The target was a bacterial P-loop domain-containing protein of the DUF2791 family, or possibly one domain of it. Its binding site was a mostly helical surface, with a hydrophobic middle bordered by polar and charged side chains.

Target sequence: MQIRLKGFDTDLLQEVGCKVRDLYAANSEVPERIRSRADDTYVESLAMAVTGDLGGKIGIAPRIFLKKLVGEVLDRIDQFEDFDPRQHYALTISDTELSPVERAARRADSTDDIELDL

Starting 90-residue minibinder: GEEEQEAYLRAFFEDAAEALERMIRRALKGPITAEELLDIIEEYMDLIFLLAPAMVDPEILEEEEAYFEERLRELARRFREALRRQEERQ

Predicted structure:
Amino acid sequence: MQIRLKGFDTDLLQEVGCKVRDLYAANSEVPERIRSRADDTYVESLAMAVTGDLGGKIGIAPRIFLKKLVGEVLDRIDQFEDFDPRQHYALTISDTELSPVERAARRADSTDDIELDL
Amino acid sequence: GEEEQEAYLRAFFEDAAEALERMIRRALKGPITAEELLDIIEEYMDLIFLLAPAMVDPEILEEEEAYFEERLRELARRFREALRRQEERQ
């Protein structure tokens, strides 16, 4: 029996993210800056962080992941010579930017974080 | 239900189209041909469609695919028009 949820979908999300980064870089004035600062390892970590913040359900991560990758990471690398996402970017996902489906998934994850006290 | 999945998929496509628009506007600052512009749109569209099956049931995706493709064709027409006007200025 094959487990297809997080492992498969997470790899696809990371792969698509790297391809979007490459497409972005190929059409930027600073392609090597983008490729070096948003390298494969960073794109992978961002995909994992968004997925985890949204309850670990990969099916609701793609919208927010691409929005953060392009609009907050790649755009800033392109615009700001000194921007290093590992040092200067902290992922923040507010409830107001989430759809109802995404908010429900995040809320379920918060409930699951409640630990038993002894 | 089905209505919630349709709304969610449409929100995804609209946000993806906004990201594509940002990339195209950057590409237009440089020397780009109409063929290169179309290639960016098609490649990005292919990537977006790779993610969509993870987000909704396949029946919903089939129903919404024509909607998304038409929206992207409209965007492509707008950018080709903008490029043509830019070339006429030079």
């Amino acid at each position: 029996m094959q487990i297809r949820l997080k492992g498969f979908d997470t790899d696809l999300l990371q792969e698509v993210g790297c391809k979007v980064r490459d497409l972005y870089a190929a059409n930027s004035e600073v392609p090597e800056r983008i490729r070096s600062r948003a390298d494969d390892t960073y794109v992978e970590s961002l995909a994992m962080a968004v997925t985890g913040d949204l309850g670990g359900k990969i099916g609701i991560a793609p919208r927010i992941f691409l929005k953060k990758l392009v609009g907050e990471v790649l755009d800033r690398i392109d615009q700001f010579e000194d921007f290093d996402p590992r040092q200067h970017y902290a992922l923040t996902i507010s409830d107001t930017e989430l759809s109802p489906v995404e908010r429900a998934a995040r809320r379920a994850d918060s409930t699951d974080d409640i630990e038993l006290d002894l | 239900g089905e209505e919630e999945q349709e709304a969610y998929l449409r929100a995804f496509f609209e946000d993806a189209a906004e990201a594509l628009e940002r990339m195209i506007r950057r590409a237009l600052k440089g020397p780009i041909t109409a063929e290169e512009l179309l290639d960016i749109i098609e490649e990005y569209m292919d990537l977006i469609f790779l993610l969509a099956p993870a987000m909704v049931d396949p029946e919903i995706l089939e129903e919404e695919e024509a909607y998304f493709e038409e929206r992207l064709r409209e965007l492509a027409r707008r950018f080709r028009e903008a490029l043509r006007r830019q070339e006429e200025r030079q």

All structures and binding effects described here were computed, and only experiments could confirm them.

Binder helix 2 laid I40, L47, L50 and L51 along a strip that included target L13, V16, V20 and L23. On binder helix 1, Y8 met target I60 and E102, and F12 covered target P62, R63 and L66. Salt bridges joined binder D15 to target R63, and binder R22 and R26 to the target's acidic D75/D78 patch.

The first design, R22→K, was set against the starting binder, the initial incumbent, and its predicted binding was inferior. The arginine had paired with target D75, whereas lysine found no lasting partner. Charge was conserved, so arginine's longer reach or broader hydrogen-bonding group probably mattered.

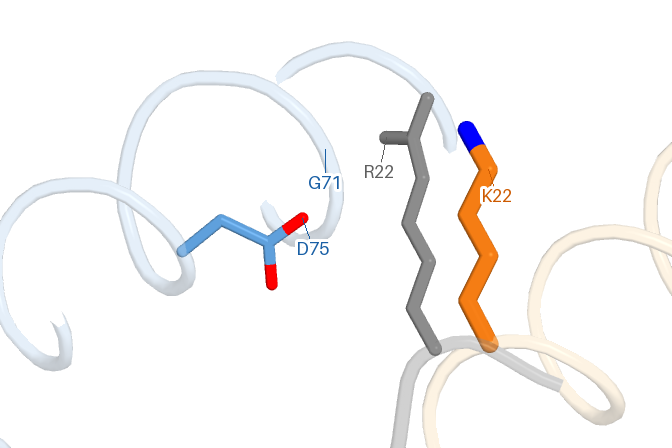
R22→K beside target G71 and D75, with the old side chain gray, the new one orange and target residues blue. Each close-up shows one of several predicted models, with close polar atoms joined by dashes; some don't hold up in repeat predictions, and the text doesn't count them.

The takeaway for A19→F was that modelled binding deteriorated. Alanine on helix 1 had rested against target V70, and phenylalanine reached V20 as well. However, binder F12 lost target L66, and binder L51 lost target L13, suggesting that the bulky ring pried neighboring surfaces apart.

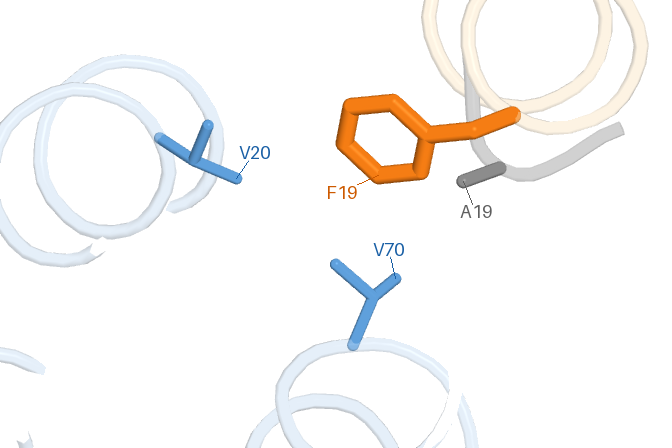
A19→F with target V20 and V70.

The design pairing E43→M with A54→T was one to drop, computed to bind far worse. These helix 2 positions had only grazed target L23 and G59, respectively, and the variant could not be placed reliably. Such faint contacts did not explain the loss or single out either mutation.

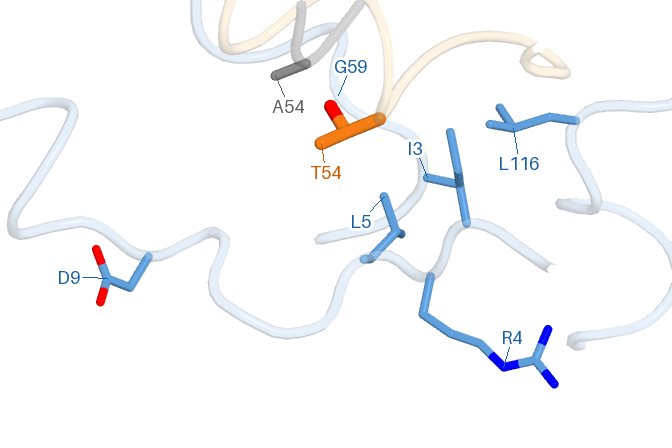
A54→T amid target residues including R4, D9 and G59.

The F12→Y design was expected to bind much less avidly than the incumbent. Phenylalanine had nestled against target P62, R63 and L66, while tyrosine gave no dependable binding arrangement. Its added hydroxyl may have lacked room or a hydrogen-bond partner there.

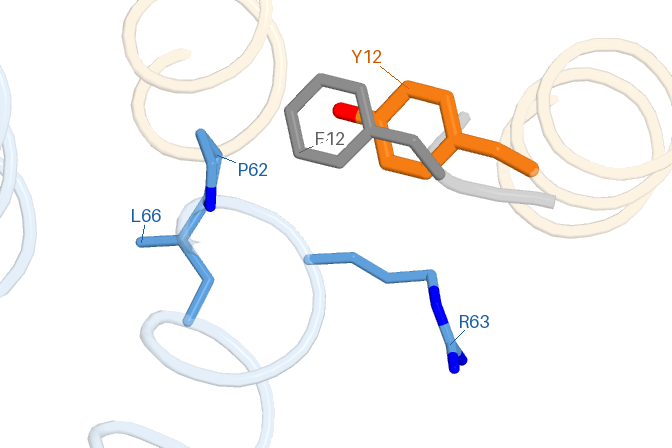
F12→Y laid onto the earlier design's pose, with target P62, R63 and L66.

When Y44→F was compared with the incumbent, its predicted binding was superior, and it became the new incumbent. This helix 2 ring kept target L23 and gained L66, although binder F12 lost its own contact with L66. Removing the hydroxyl plausibly suited these leucines, whose side chains cannot hydrogen-bond to a buried polar group.

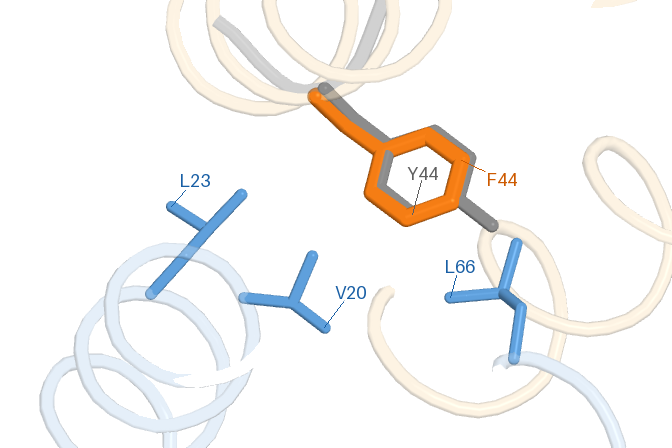
Y44→F with target V20, L23 and L66.

For Y8→R with E43→Q, computed binding deteriorated sharply. Tyrosine had hydrogen-bonded to the backbone of target I60 and lain against I60, V101 and E102, but arginine touched only G59. Glutamine preserved the glutamate's contact with target L23. That pointed toward position 8, though the pair could not establish it.

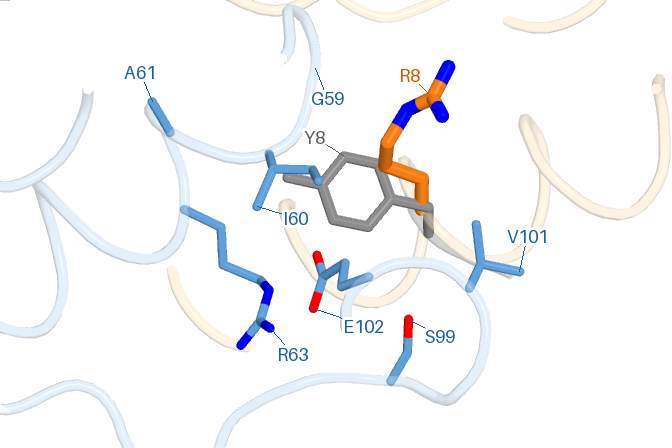
Y8→R amid target residues including G59, I60, V101 and E102.

The E43→Y and D57→V design was discarded, with far worse predicted binding. Binder E43 had leaned on target L23, and D57, in a loop, had just brushed target R4. No trustworthy complex emerged. Either the added bulk or the loss of acidic side chains could have been responsible.

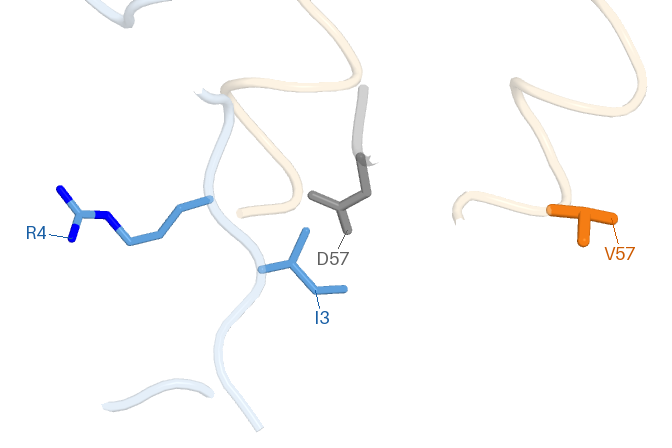
D57→V laid onto the earlier design's pose, with target I3 and R4.

With Y8→K and R22→L, the binder was expected to hold the target much less avidly than the incumbent did, and its placement was uncertain. It gave up both the ring beside target I60, V101 and E102 and the arginine that touched target V70 and G71 while bridging to D75. Leucine cannot form that salt bridge, but either loss might have been costly.

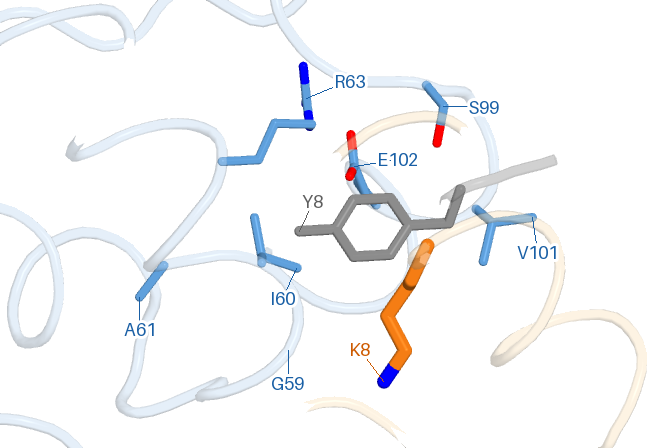
Y8→K amid target residues including I60, R63, V101 and E102.

Set against the incumbent, L47→M was far inferior in modelled binding. Methionine met target K19 and V20 just as leucine had, while binder F44 lost target L66. Branched leucine may have seated helix 2 better than a flexible chain, although the contacts hardly accounted for so large a drop.

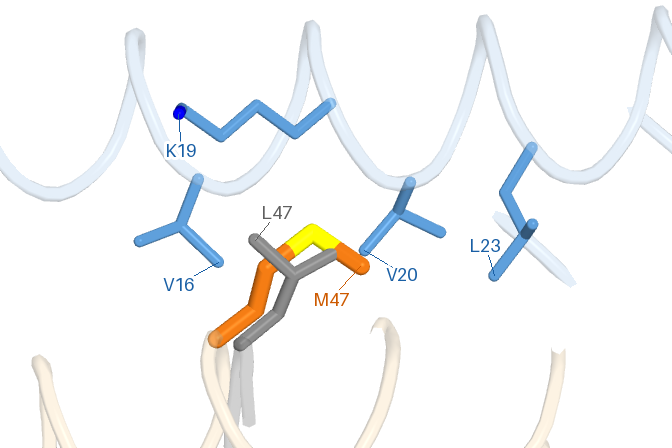
L47→M with target V16, K19, V20 and L23.

The takeaway for R26→K with G30→N was that predicted binding improved, and both were carried forward. Lysine retained the salt bridges to target D75 and D78 and still lay against Y24, trading a hydrogen bond to Y24 for packing against D78. In the binder's loop, asparagine skimmed target E29, where glycine had made no persistent contact. Neither mutation could be credited alone.

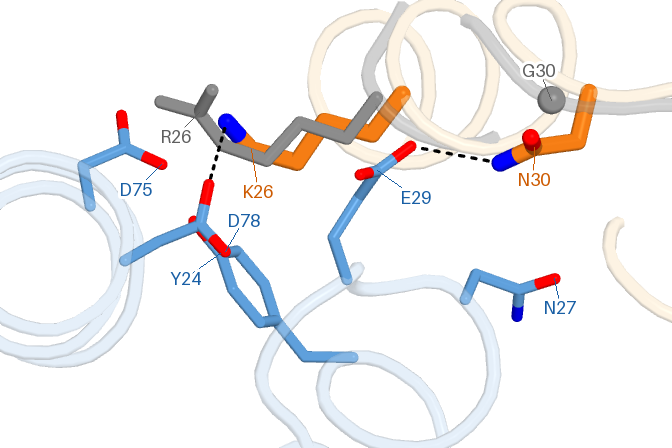
R26→K and G30→N with target Y24, N27, E29, D75 and D78.

The F44→D and L51→A design was dropped, computed to bind far worse. Binder F44 had covered target V20 and L23, and binder L51 had covered target V16 and P62. The variant had no reliable fit. A carboxylate is costly to bury and alanine fills little space, so together they probably undermined the hydrophobic center.

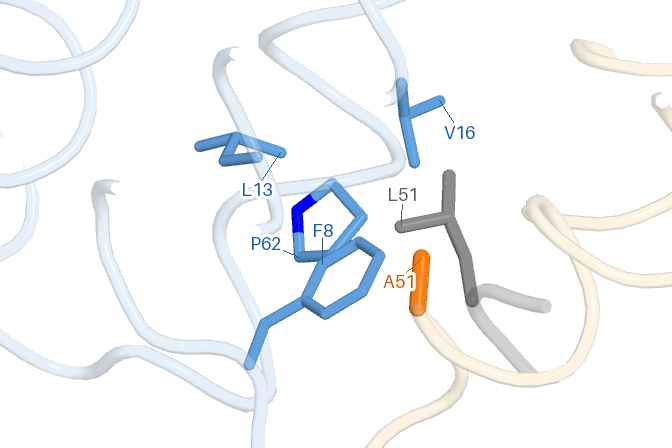
L51→A with target F8, L13, V16 and P62.

The Y8→L and I40→L design was expected to bind about as well as the incumbent, which stayed in place. Binder L8 still touched target I60, V101 and E102, without tyrosine's hydrogen bonds. Binder L40 kept target L23 but lost N27, and binder M55 gained target G59. Those hydrogen bonds therefore seemed dispensable, at least in this combination.

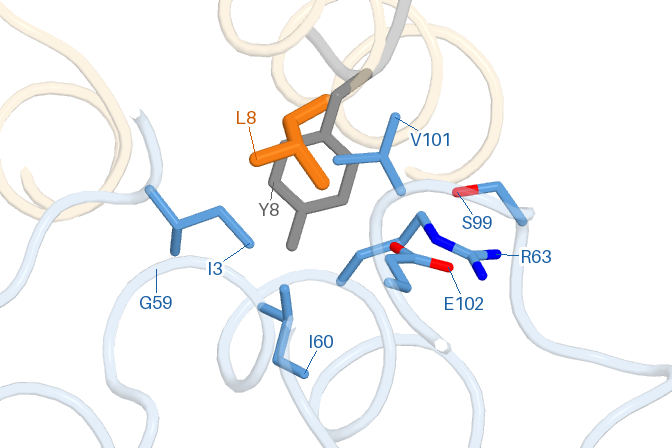
Y8→L amid target residues including G59, I60, V101 and E102.

When E36→Q was set against the incumbent, its predicted binding was indistinguishable, and it was not kept. Neither side chain at this helix 2 position engaged the target consistently, which probably explained why removing the charge mattered little.

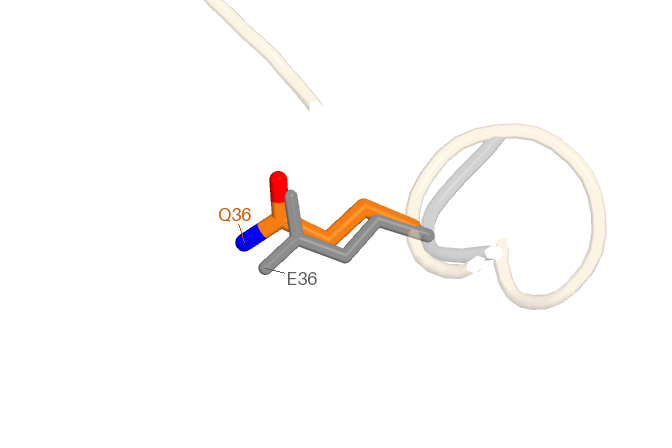
E36→Q, with no target residue close enough to be drawn.

For K26→D, modelled binding deteriorated severely. Lysine had bridged to target D75 and D78, whereas aspartate yielded no credible complex. Placing an acid opposite those acids presumably turned attraction into repulsion, consistent with both arginine and lysine forming salt bridges here.

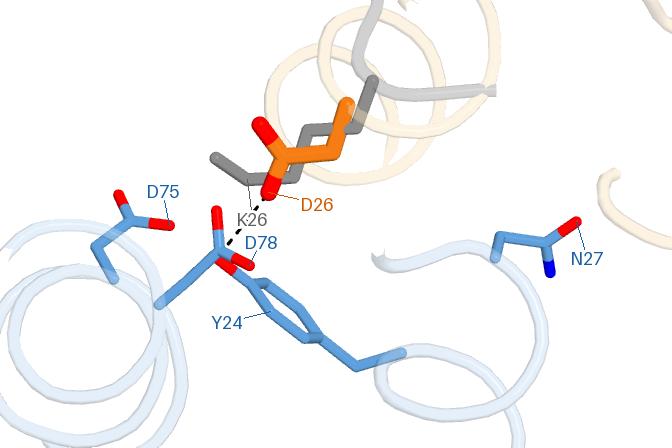
K26→D with target Y24, N27, D75 and D78.

The Y8→H design was a keeper, predicted to bind better, and it replaced the incumbent. Histidine gave up target I60 and the hydrogen bond to E102, stayed against V101 and E102, and hydrogen-bonded to target S99. A compact, polar, largely uncharged ring apparently suited this spot. The long, positive arginine and lysine may have fitted poorly near target R63, though neither was tried alone.

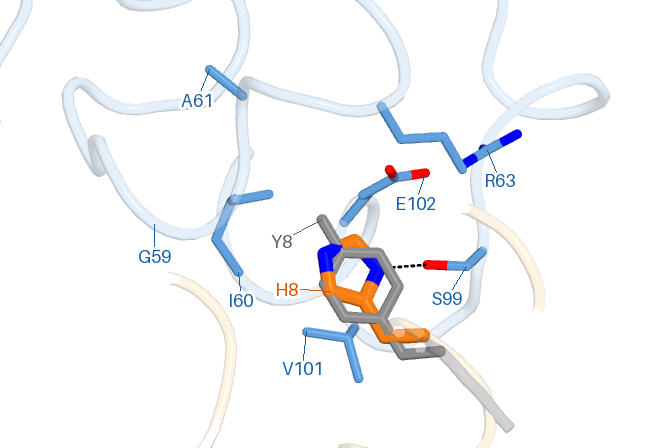
Y8→H amid target residues including I60, S99, V101 and E102.

The P31→F design was expected to bind far less avidly than the incumbent. This loop proline had no stable target contact, and the variant could not be positioned with confidence, so contacts offered no explanation. Proline's rigidity may have helped the loop align the two binding helices.

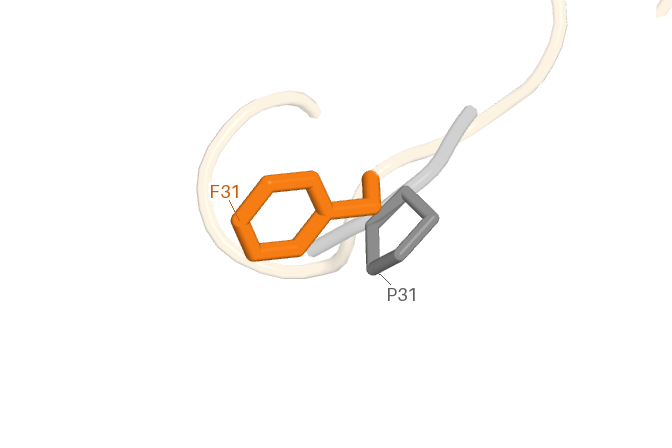
P31→F, with no target residue close enough to be drawn.

The best design overall carried Y8→H, R26→K, G30→N and Y44→F. It was predicted to bind far better than the start, with a confidently modelled interface.

Final sequence: GEEEQEAHLRAFFEDAAEALERMIRKALKNPITAEELLDIIEEFMDLIFLLAPAMVDPEILEEEEAYFEERLRELARRFREALRRQEERQ

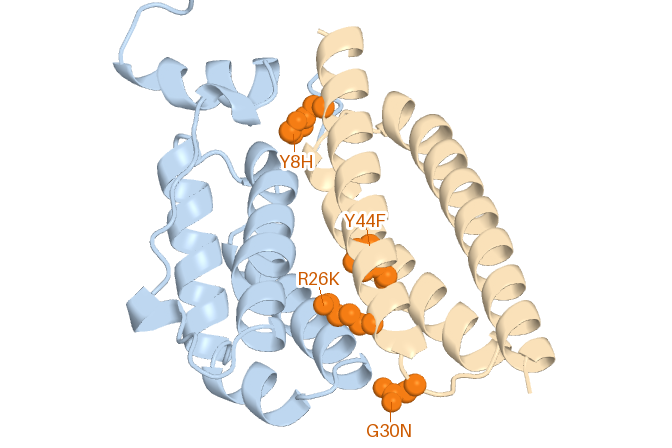
The whole final complex, with the target pale blue, the binder pale orange and side chains that differ from the start as orange spheres.

For this target, the predictions favored a hydrophobic face on binder helix 2, with I40, F44, L47, L50, L51 and M55 covering the target's L13 to L23 strip and P62. Phenylalanine was preferred to tyrosine at binder position 44, and leucine to methionine at 47. On binder helix 1, they favored histidine at 8, phenylalanine at 12 and a small residue at 19. Complementary charges completed the interface: binder D15 faced target R63, binder R22 faced target D75, and binder K26, adopted together with N30, faced target D75 and D78. The predictions argued against a hydroxyl on the binder's ring at 12, bulk at 19, lysine at 22, an acid at 26 and phenylalanine in place of P31. Less certainly, because those mutations came in pairs, they also disfavored long positive side chains at 8 and stripping hydrophobic bulk from 44 and 51.